Fitting a nanobody to the strands of a transposase

How does a protein grip a surface where oily side chains sit beside an aspartate, hydroxyl groups and a histidine? Covering hydrocarbon is generally favorable, but polar groups taken out of water need new partners. That is the problem posed by a patch of strands and loops on an IS5 family transposase from Enterobacteriaceae. All structures and binding effects here are computed rather than measured.

The target, possibly one domain of the protein: TRGEIAHLVIDSTGLKVFGEGEWKVRKHGKERRRIWRKLHLAVDSNTHEVVCADLSLNNVTDSEAFPGLIRQTHRKIRAAAADGAYDTRLCHDELSRKKISALIPPRKGAGYWPGEYADRNRAVANQRLSGSNARWK

The starting nanobody: QVQLVESGGGLVRTGGSLRLSCAASGSISNAYLMKWYRQAPGLQREWIATILLSGLILYASSVEGRFTGSRENEETVYLYLNNLEPEDTAVYYCEVYDVLRNLRYWGQGTQVTVSS

Backbone model:
Amino acid sequence: TRGEIAHLVIDSTGLKVFGEGEWKVRKHGKERRRIWRKLHLAVDSNTHEVVCADLSLNNVTDSEAFPGLIRQTHRKIRAAAADGAYDTRLCHDELSRKKISALIPPRKGAGYWPGEYADRNRAVANQRLSGSNARWK
Amino acid sequence: QVQLVESGGGLVRTGGSLRLSCAASGSISNAYLMKWYRQAPGLQREWIATILLSGLILYASSVEGRFTGSRENEETVYLYLNNLEPEDTAVYYCEVYDVLRNLRYWGQGTQVTVSS
Repeated sequence: TRGEIAHLVIDSTGLKVFGEGEWKVRKHGKERRRIWRKLHLAVDSNTHEVVCADLSLNNVTDSEAFPGLIRQTHRKIRAAAADGAYDTRLCHDELSRKKISALIPPRKGAGYWPGEYADRNRAVANQRLSGSNARWK
Repeated sequence: QVQLVESGGGLVRTGGSLRLSCAASGSISNAYLMKWYRQAPGLQREWIATILLSGLILYASSVEGRFTGSRENEETVYLYLNNLEPEDTAVYYCEVYDVLRNLRYWGQGTQVTVSS
């Protein structure tokens, strides 16, 4: 994999990570030995390949995991899409620093941010006019 | 061992609809992606859709708006094929990608035939 990534999709989900012996014992509370984690993915939407993958503790937020996830690749990325959980200054700053266009819907009721967040604030204004985030996914 | 069973294929006329299903069983991690592909005779296999871990679905432009995927549960996904055309005739395959193990599993496919 060596070319520019035109459109990267960021996705995450919670999961239980099983140890080897947990499949043998399903009785009487053995589920308590499972470790809850989050799996974070970055997928090239044109090639449908997983470009980045990272496991985190369950208490790490999606936005907190994002910089480390995207840093796993050195390929140039034109745009990155993610859901509203990534609508944070941390994520937008990381994307701006890497010159990646942020395709992240603002959360409902999002306010404007002072500073150099013109594109994000335009998205907030558009959201207020339309009442929906559908176009950003 | 992971087993994948596709079903729901068949013969349908132009404009018709089908629902394909893919069921995964066996020893896989609980962190996997399910994807749909199709292959028409004499052509390369074509990616159709990916059902991401969150349930978000990516579609190939050739089928977007006509095909709809869904995840029933952690082991079963569907692909609804609507407004079918003869060029949609193909064997449709399900792939399970076990992200943590970096292993891919394929089903044997289900035939979809669209007649005029």

Numbering runs sequentially along each chain, with no antibody scheme. In the starting model, the binder's CDR2 loop meets target D11, CDR1 lies against target L15 and L41, CDR3 reaches target L39 and V50, and the framework meets target H48. Every swap is in the binder, and each variant is built on the best design so far, the baseline.

If L53E is introduced, the predicted verdict is a large impairment of binding. In CDR2, L53 rests against target T13, L39 and L41 while its backbone hydrogen-bonds to target D11. With glutamate, no reliable binding pose emerges, plausibly because a negative charge suits neither the leucines nor the aspartate.

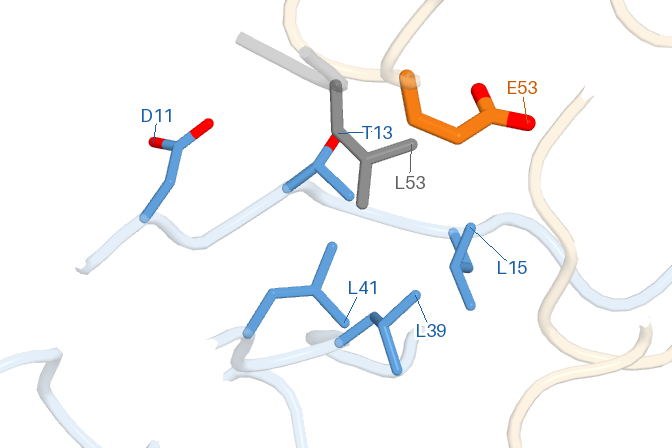
L53E, with the old side chain in gray, the new one in orange, and target D11, T13, L15, L39 and L41 in blue. The close-ups each come from a single predicted structure, whose polar contacts are dashed; some don't hold up in repeat predictions, and the text doesn't count them.

The modelled interaction of the L58N variant loses a great deal of strength against the baseline. L58, also in CDR2, leans on target S45. Asparagine is similar in size but polar, and the binder's placement becomes uncertain, suggesting that hydrocarbon matters here even beside a serine.

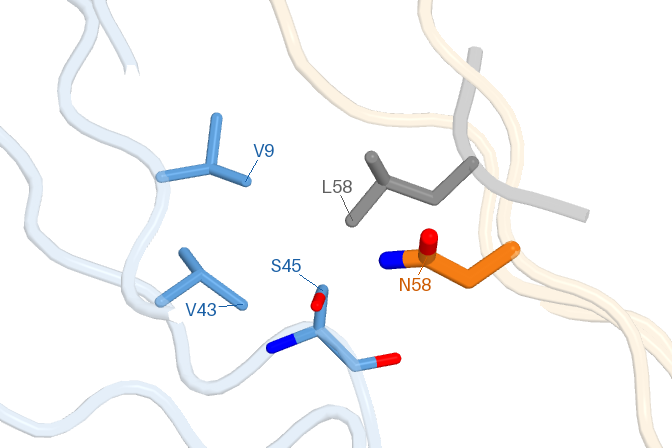
L58N beside target V9, V43 and S45.

Judged against the baseline, L33W confers sharply diminished predicted binding. L33 in CDR1 meets target L41, leucine against leucine. Tryptophan is also hydrophobic, yet yields no dependable complex, so its double ring may simply be too large.

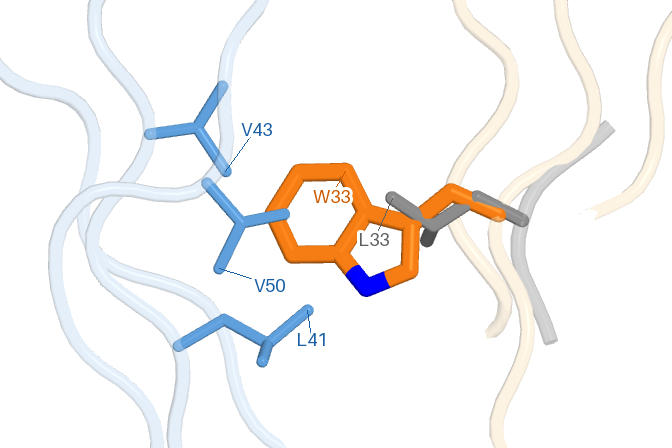
L33W laid onto the baseline's pose, with target L41, V43 and V50.

If L53F is introduced, the computed verdict is improvement. Phenylalanine keeps the backbone bond to target D11 and the contacts with T13, L39 and L41, and now also presses against target D11 and S12. Binder L52 eases away from D11, but the broader ring appears to more than compensate. L53F joins the baseline.

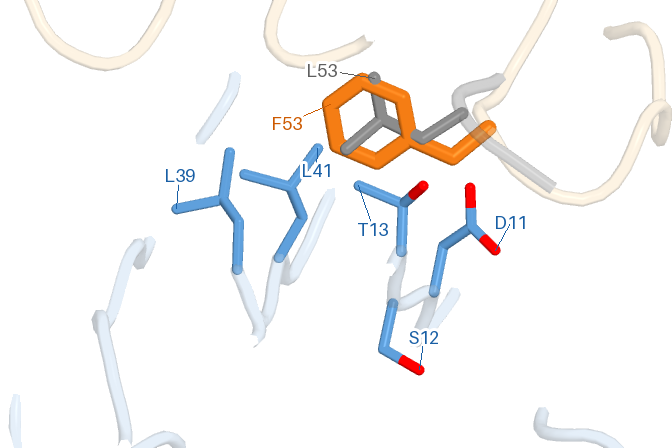
L53F among target D11, S12, T13, L39 and L41.

The L52E variant's predicted interaction is far weaker than the baseline's. L52 in CDR2 only grazes target V9, D11 and V43, yet glutamate leaves the binder without a clear pose. An acid is probably unwelcome between valines and another acid.

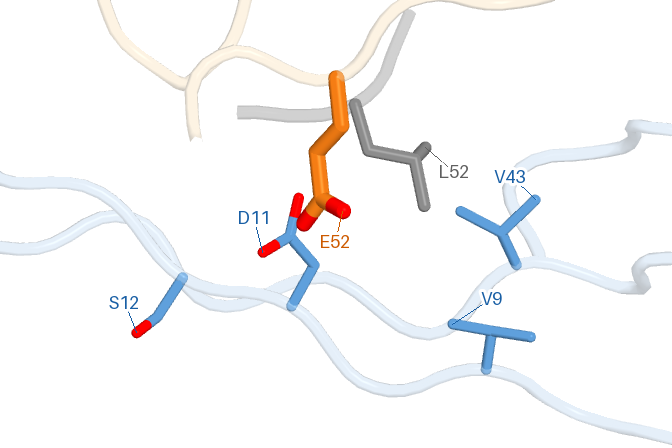
L52E laid onto the baseline's pose, with target V9, D11, S12 and V43.

Against the baseline, L58R greatly diminishes modelled binding. The leucine lying on target S45 gives way to a long, charged side chain, and no trustworthy arrangement results. As with asparagine, the likely problem is lost nonpolar packing.

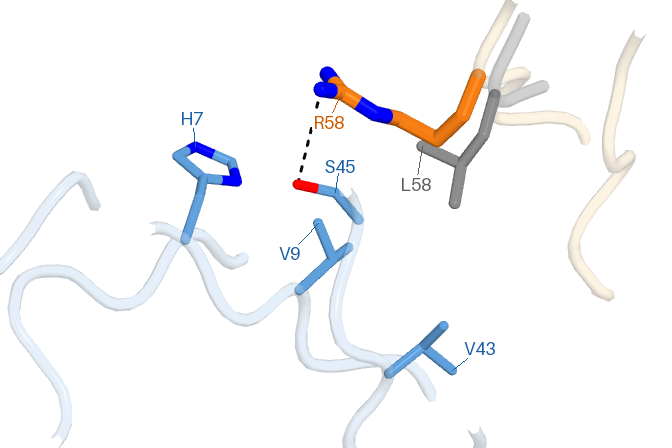
L58R beside target H7, V9, V43 and S45.

With F53H, the prediction is severe impairment. Histidine keeps a flat ring where phenylalanine spans target D11, S12, T13, L39 and L41, but it is smaller and more polar. The complex becomes uncertain, which suggests that the ring must also be oily.

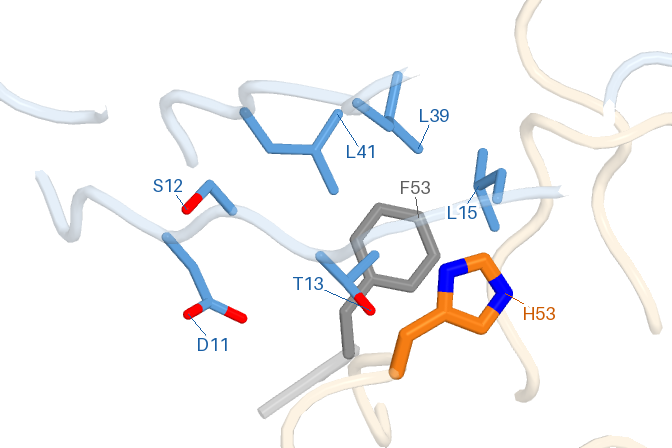
F53H among target D11, S12, T13, L15, L39 and L41.

The L100S variant loses computed binding strength against the baseline. L100 in CDR3 brushes target L15, L39 and L55. Serine no longer reaches L55, and binder S54 loses a hydrogen bond to target D11. Even light hydrophobic contact may help steady the wider interface.

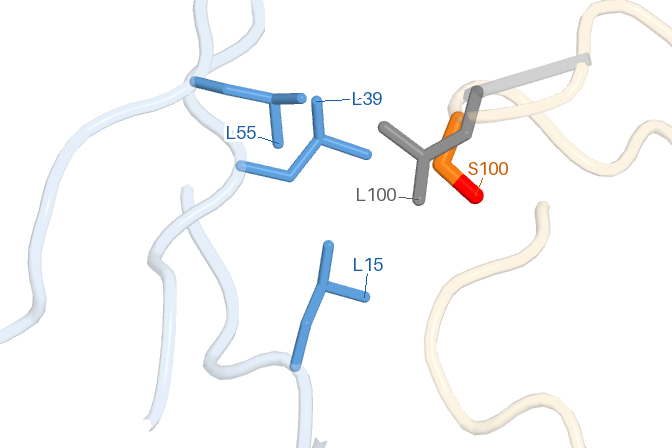
L100S near target L15, L39 and L55.

Compared with the baseline, T50H confers much poorer predicted binding. T50 in CDR2 sits just within reach of target H48. With histidine there is no convincing pose, perhaps from crowding, although so faint a contact explains little.

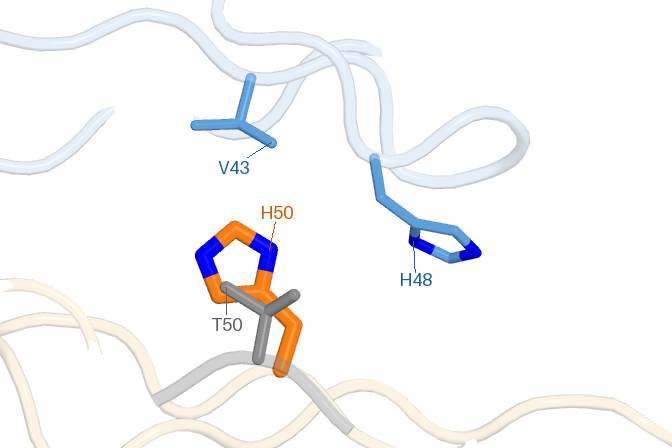
T50H near target V43 and H48.

If L33G is introduced, binding is expected to suffer heavily. Glycine removes the side chain that meets target L41 and makes the backbone more flexible, and the binder can no longer be placed reliably. Together with the tryptophan result, this points to a need for medium size.

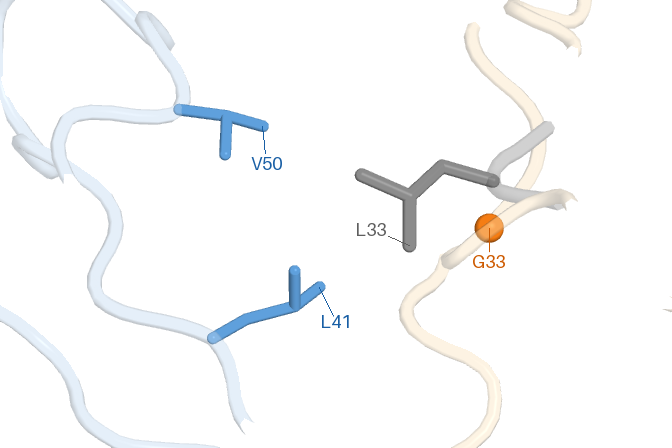
L33G laid onto the baseline's pose, with target L41 and V50.

The K35S variant's modelled interaction gains strength over the baseline. K35 in CDR1 bonds to the backbone of target H48 in the starting design, but only skims that residue in the current baseline. Serine makes no lasting target contact, while framework Y37 regains a hydrogen bond to target H48. Removing a long, underused lysine may let the tyrosine settle. K35S is carried forward with L53F.

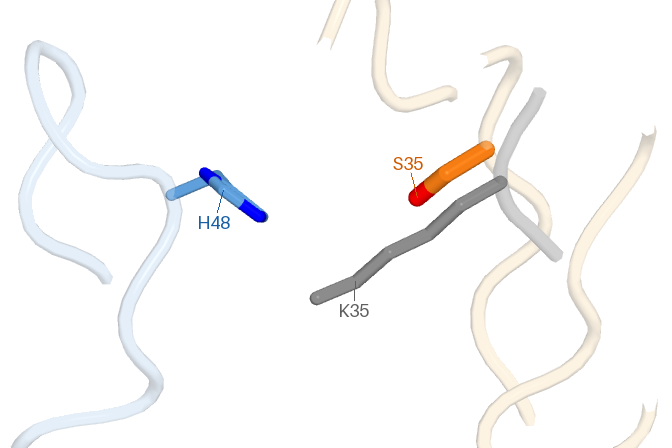
K35S near target H48.

Judged against the baseline, A31F+L33I+T50I+F53H confers far weaker predicted binding. The swaps change CDR1 beside target L15, L39 and L41, and CDR2 beside target H48 and the D11 strand, leaving no credible pose. F53H is a suspect, given its earlier effect alone, but the contributions cannot be separated.

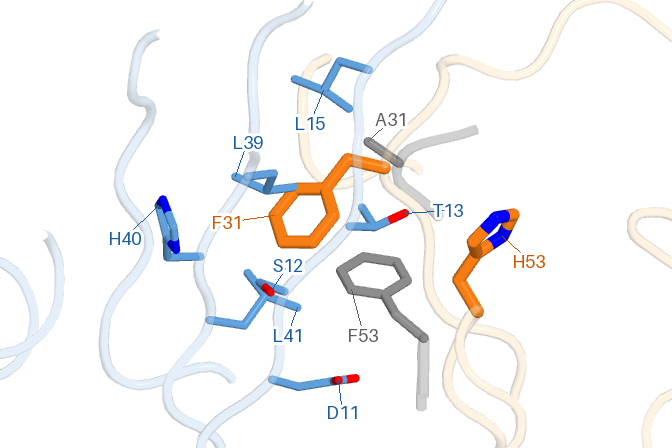
F53H and A31F laid onto the baseline's pose, with target D11, S12, T13, L15, L39, H40 and L41.

For A31I+L52E+F53Y+Y97Q, the computed verdict is a large impairment. In the baseline, binder A31 lies near target L15 and L39, binder L52 meets target V9, binder F53 covers the D11 strand, and binder Y97 meets target V50. The variant has no well-defined pose. L52E could be enough to explain that, so this says little about tyrosine at 53.

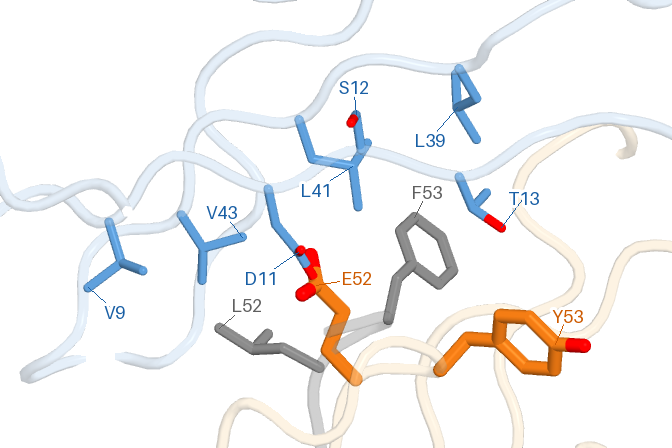
F53Y and L52E laid onto the baseline's pose, with target V9, D11, S12, T13, L39, L41 and V43.

The F53L variant loses predicted strength against the baseline. Leucine retains the backbone bond but gives up the ring's packing against target D11 and S12. Binder A31 gains contact with target L15, and binder L52 with target D11, apparently without making up the difference. The preference for phenylalanine therefore holds with S35 present.

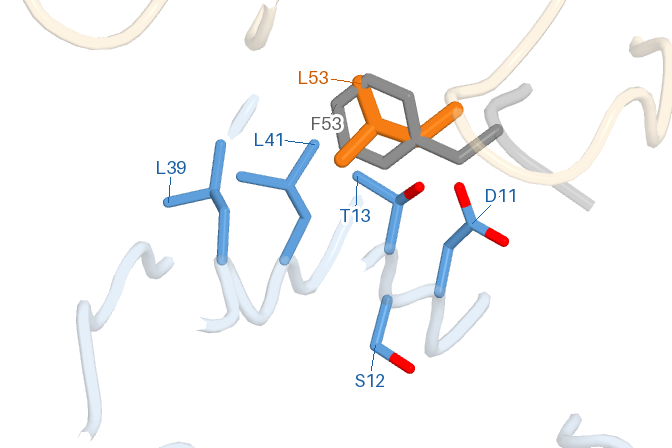
F53L among target D11, S12, T13, L39 and L41.

Relative to the baseline, Y97R diminishes modelled binding. Y97 in CDR3 lies against target V50. Arginine instead hydrogen-bonds to the backbone of target H48, while binder Y37 loses its bond to that histidine. The new bond seems worth less than the contacts it replaces.

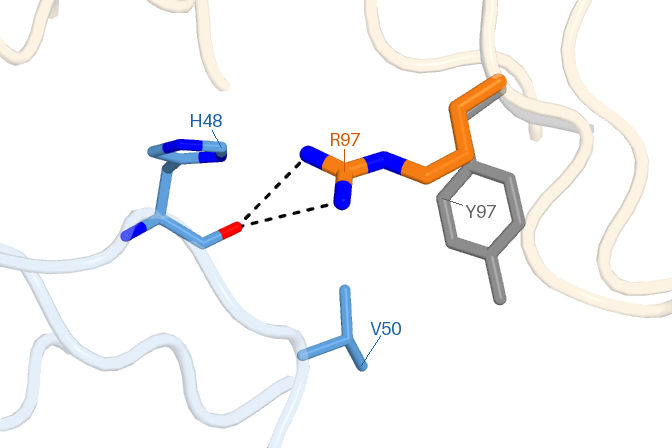
Y97R beside target H48 and V50.

If L52Y is introduced, predicted binding falls steeply. Tyrosine keeps leucine's contact with target V9 and adds V43, and binder S54 now meets target D83. However, binder L33 leaves target L41, binder F53 leaves target L39, and binder Y37 loses its bond to target H48. The larger ring may fit locally by levering the rest of the binder out of place.

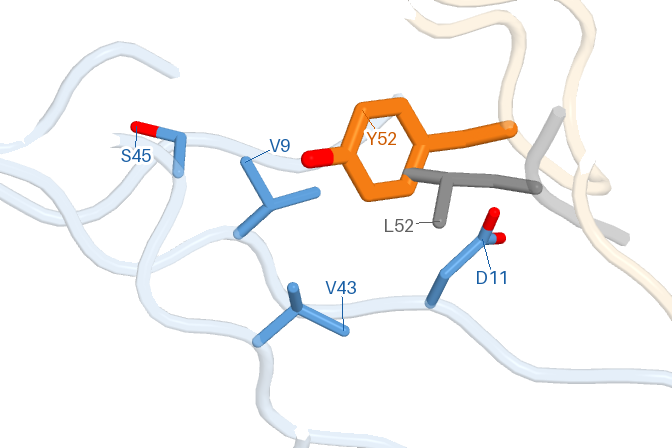
L52Y beside target V9, D11, V43 and S45.

The computed interaction of A31G+L56I+L58I+Y59Q gains strength over the baseline. In CDR2, I56 sits against target V9, which leucine only grazes. Binder I58 keeps target S45 and adds H48, and binder Q59 comes lightly against S45. In CDR1, G31 stays marginal, but its neighbor N30 gains a hydrogen bond to target T13. Binder L52 also returns to target D11. Isoleucine's branching may fit better, and glycine may let its loop adjust, but no single swap can take the credit. All four are kept.

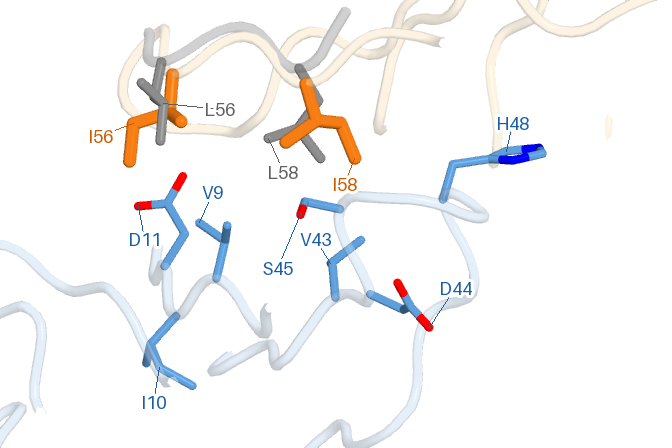
L58I and L56I beside target V9, I10, D11, V43, D44, S45 and H48.

The best design overall is A31G+K35S+L53F+L56I+L58I+Y59Q. It is predicted to bind far better than the start, with moderate confidence in the modelled interface.

Its sequence: QVQLVESGGGLVRTGGSLRLSCAASGSISNGYLMSWYRQAPGLQREWIATILFSGIIIQASSVEGRFTGSRENEETVYLYLNNLEPEDTAVYYCEVYDVLRNLRYWGQGTQVTVSS

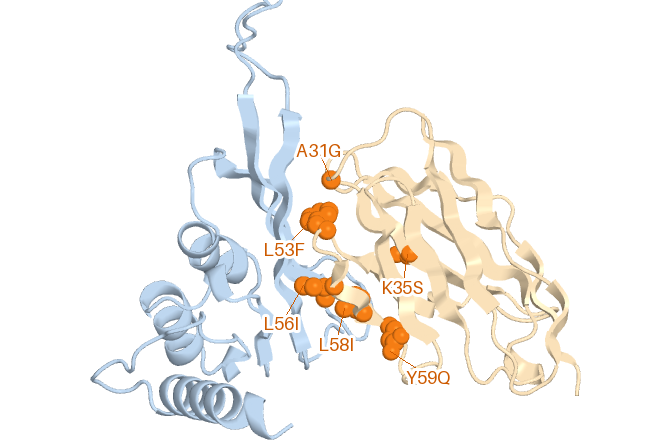
The final complex, with the target in pale blue, the binder in pale orange and side chains that differ from the start as orange spheres.

The predictions favor a binder centered on CDR2. Position 53 does best with phenylalanine, which spans target D11, S12, T13, L39 and L41, while hydrogen bonds from its backbone and from binder S54 satisfy the aspartate. Around it, medium-sized aliphatic side chains suit the surface: binder L33 on target L41, binder L52 and I56 on target V9, and binder I58 on target S45 and H48. In CDR3, V99 and L100 cover target L41 and L39.

At the edges, the favored design holds target H48 with framework Y37 and W47, and hydrogen-bonds to target T13 and the G14 backbone through binder N30. Serine is preferred to lysine at binder position 35, and tyrosine to arginine at 97.

The predictions argue against acids at binder positions 52 and 53, the polar replacements tried at 53, 58 and 100, bulky rings at 33, 50 and 52, and glycine at 33. They favor close, mostly hydrophobic packing, with neutral hydrogen-bond partners for the target's polar groups.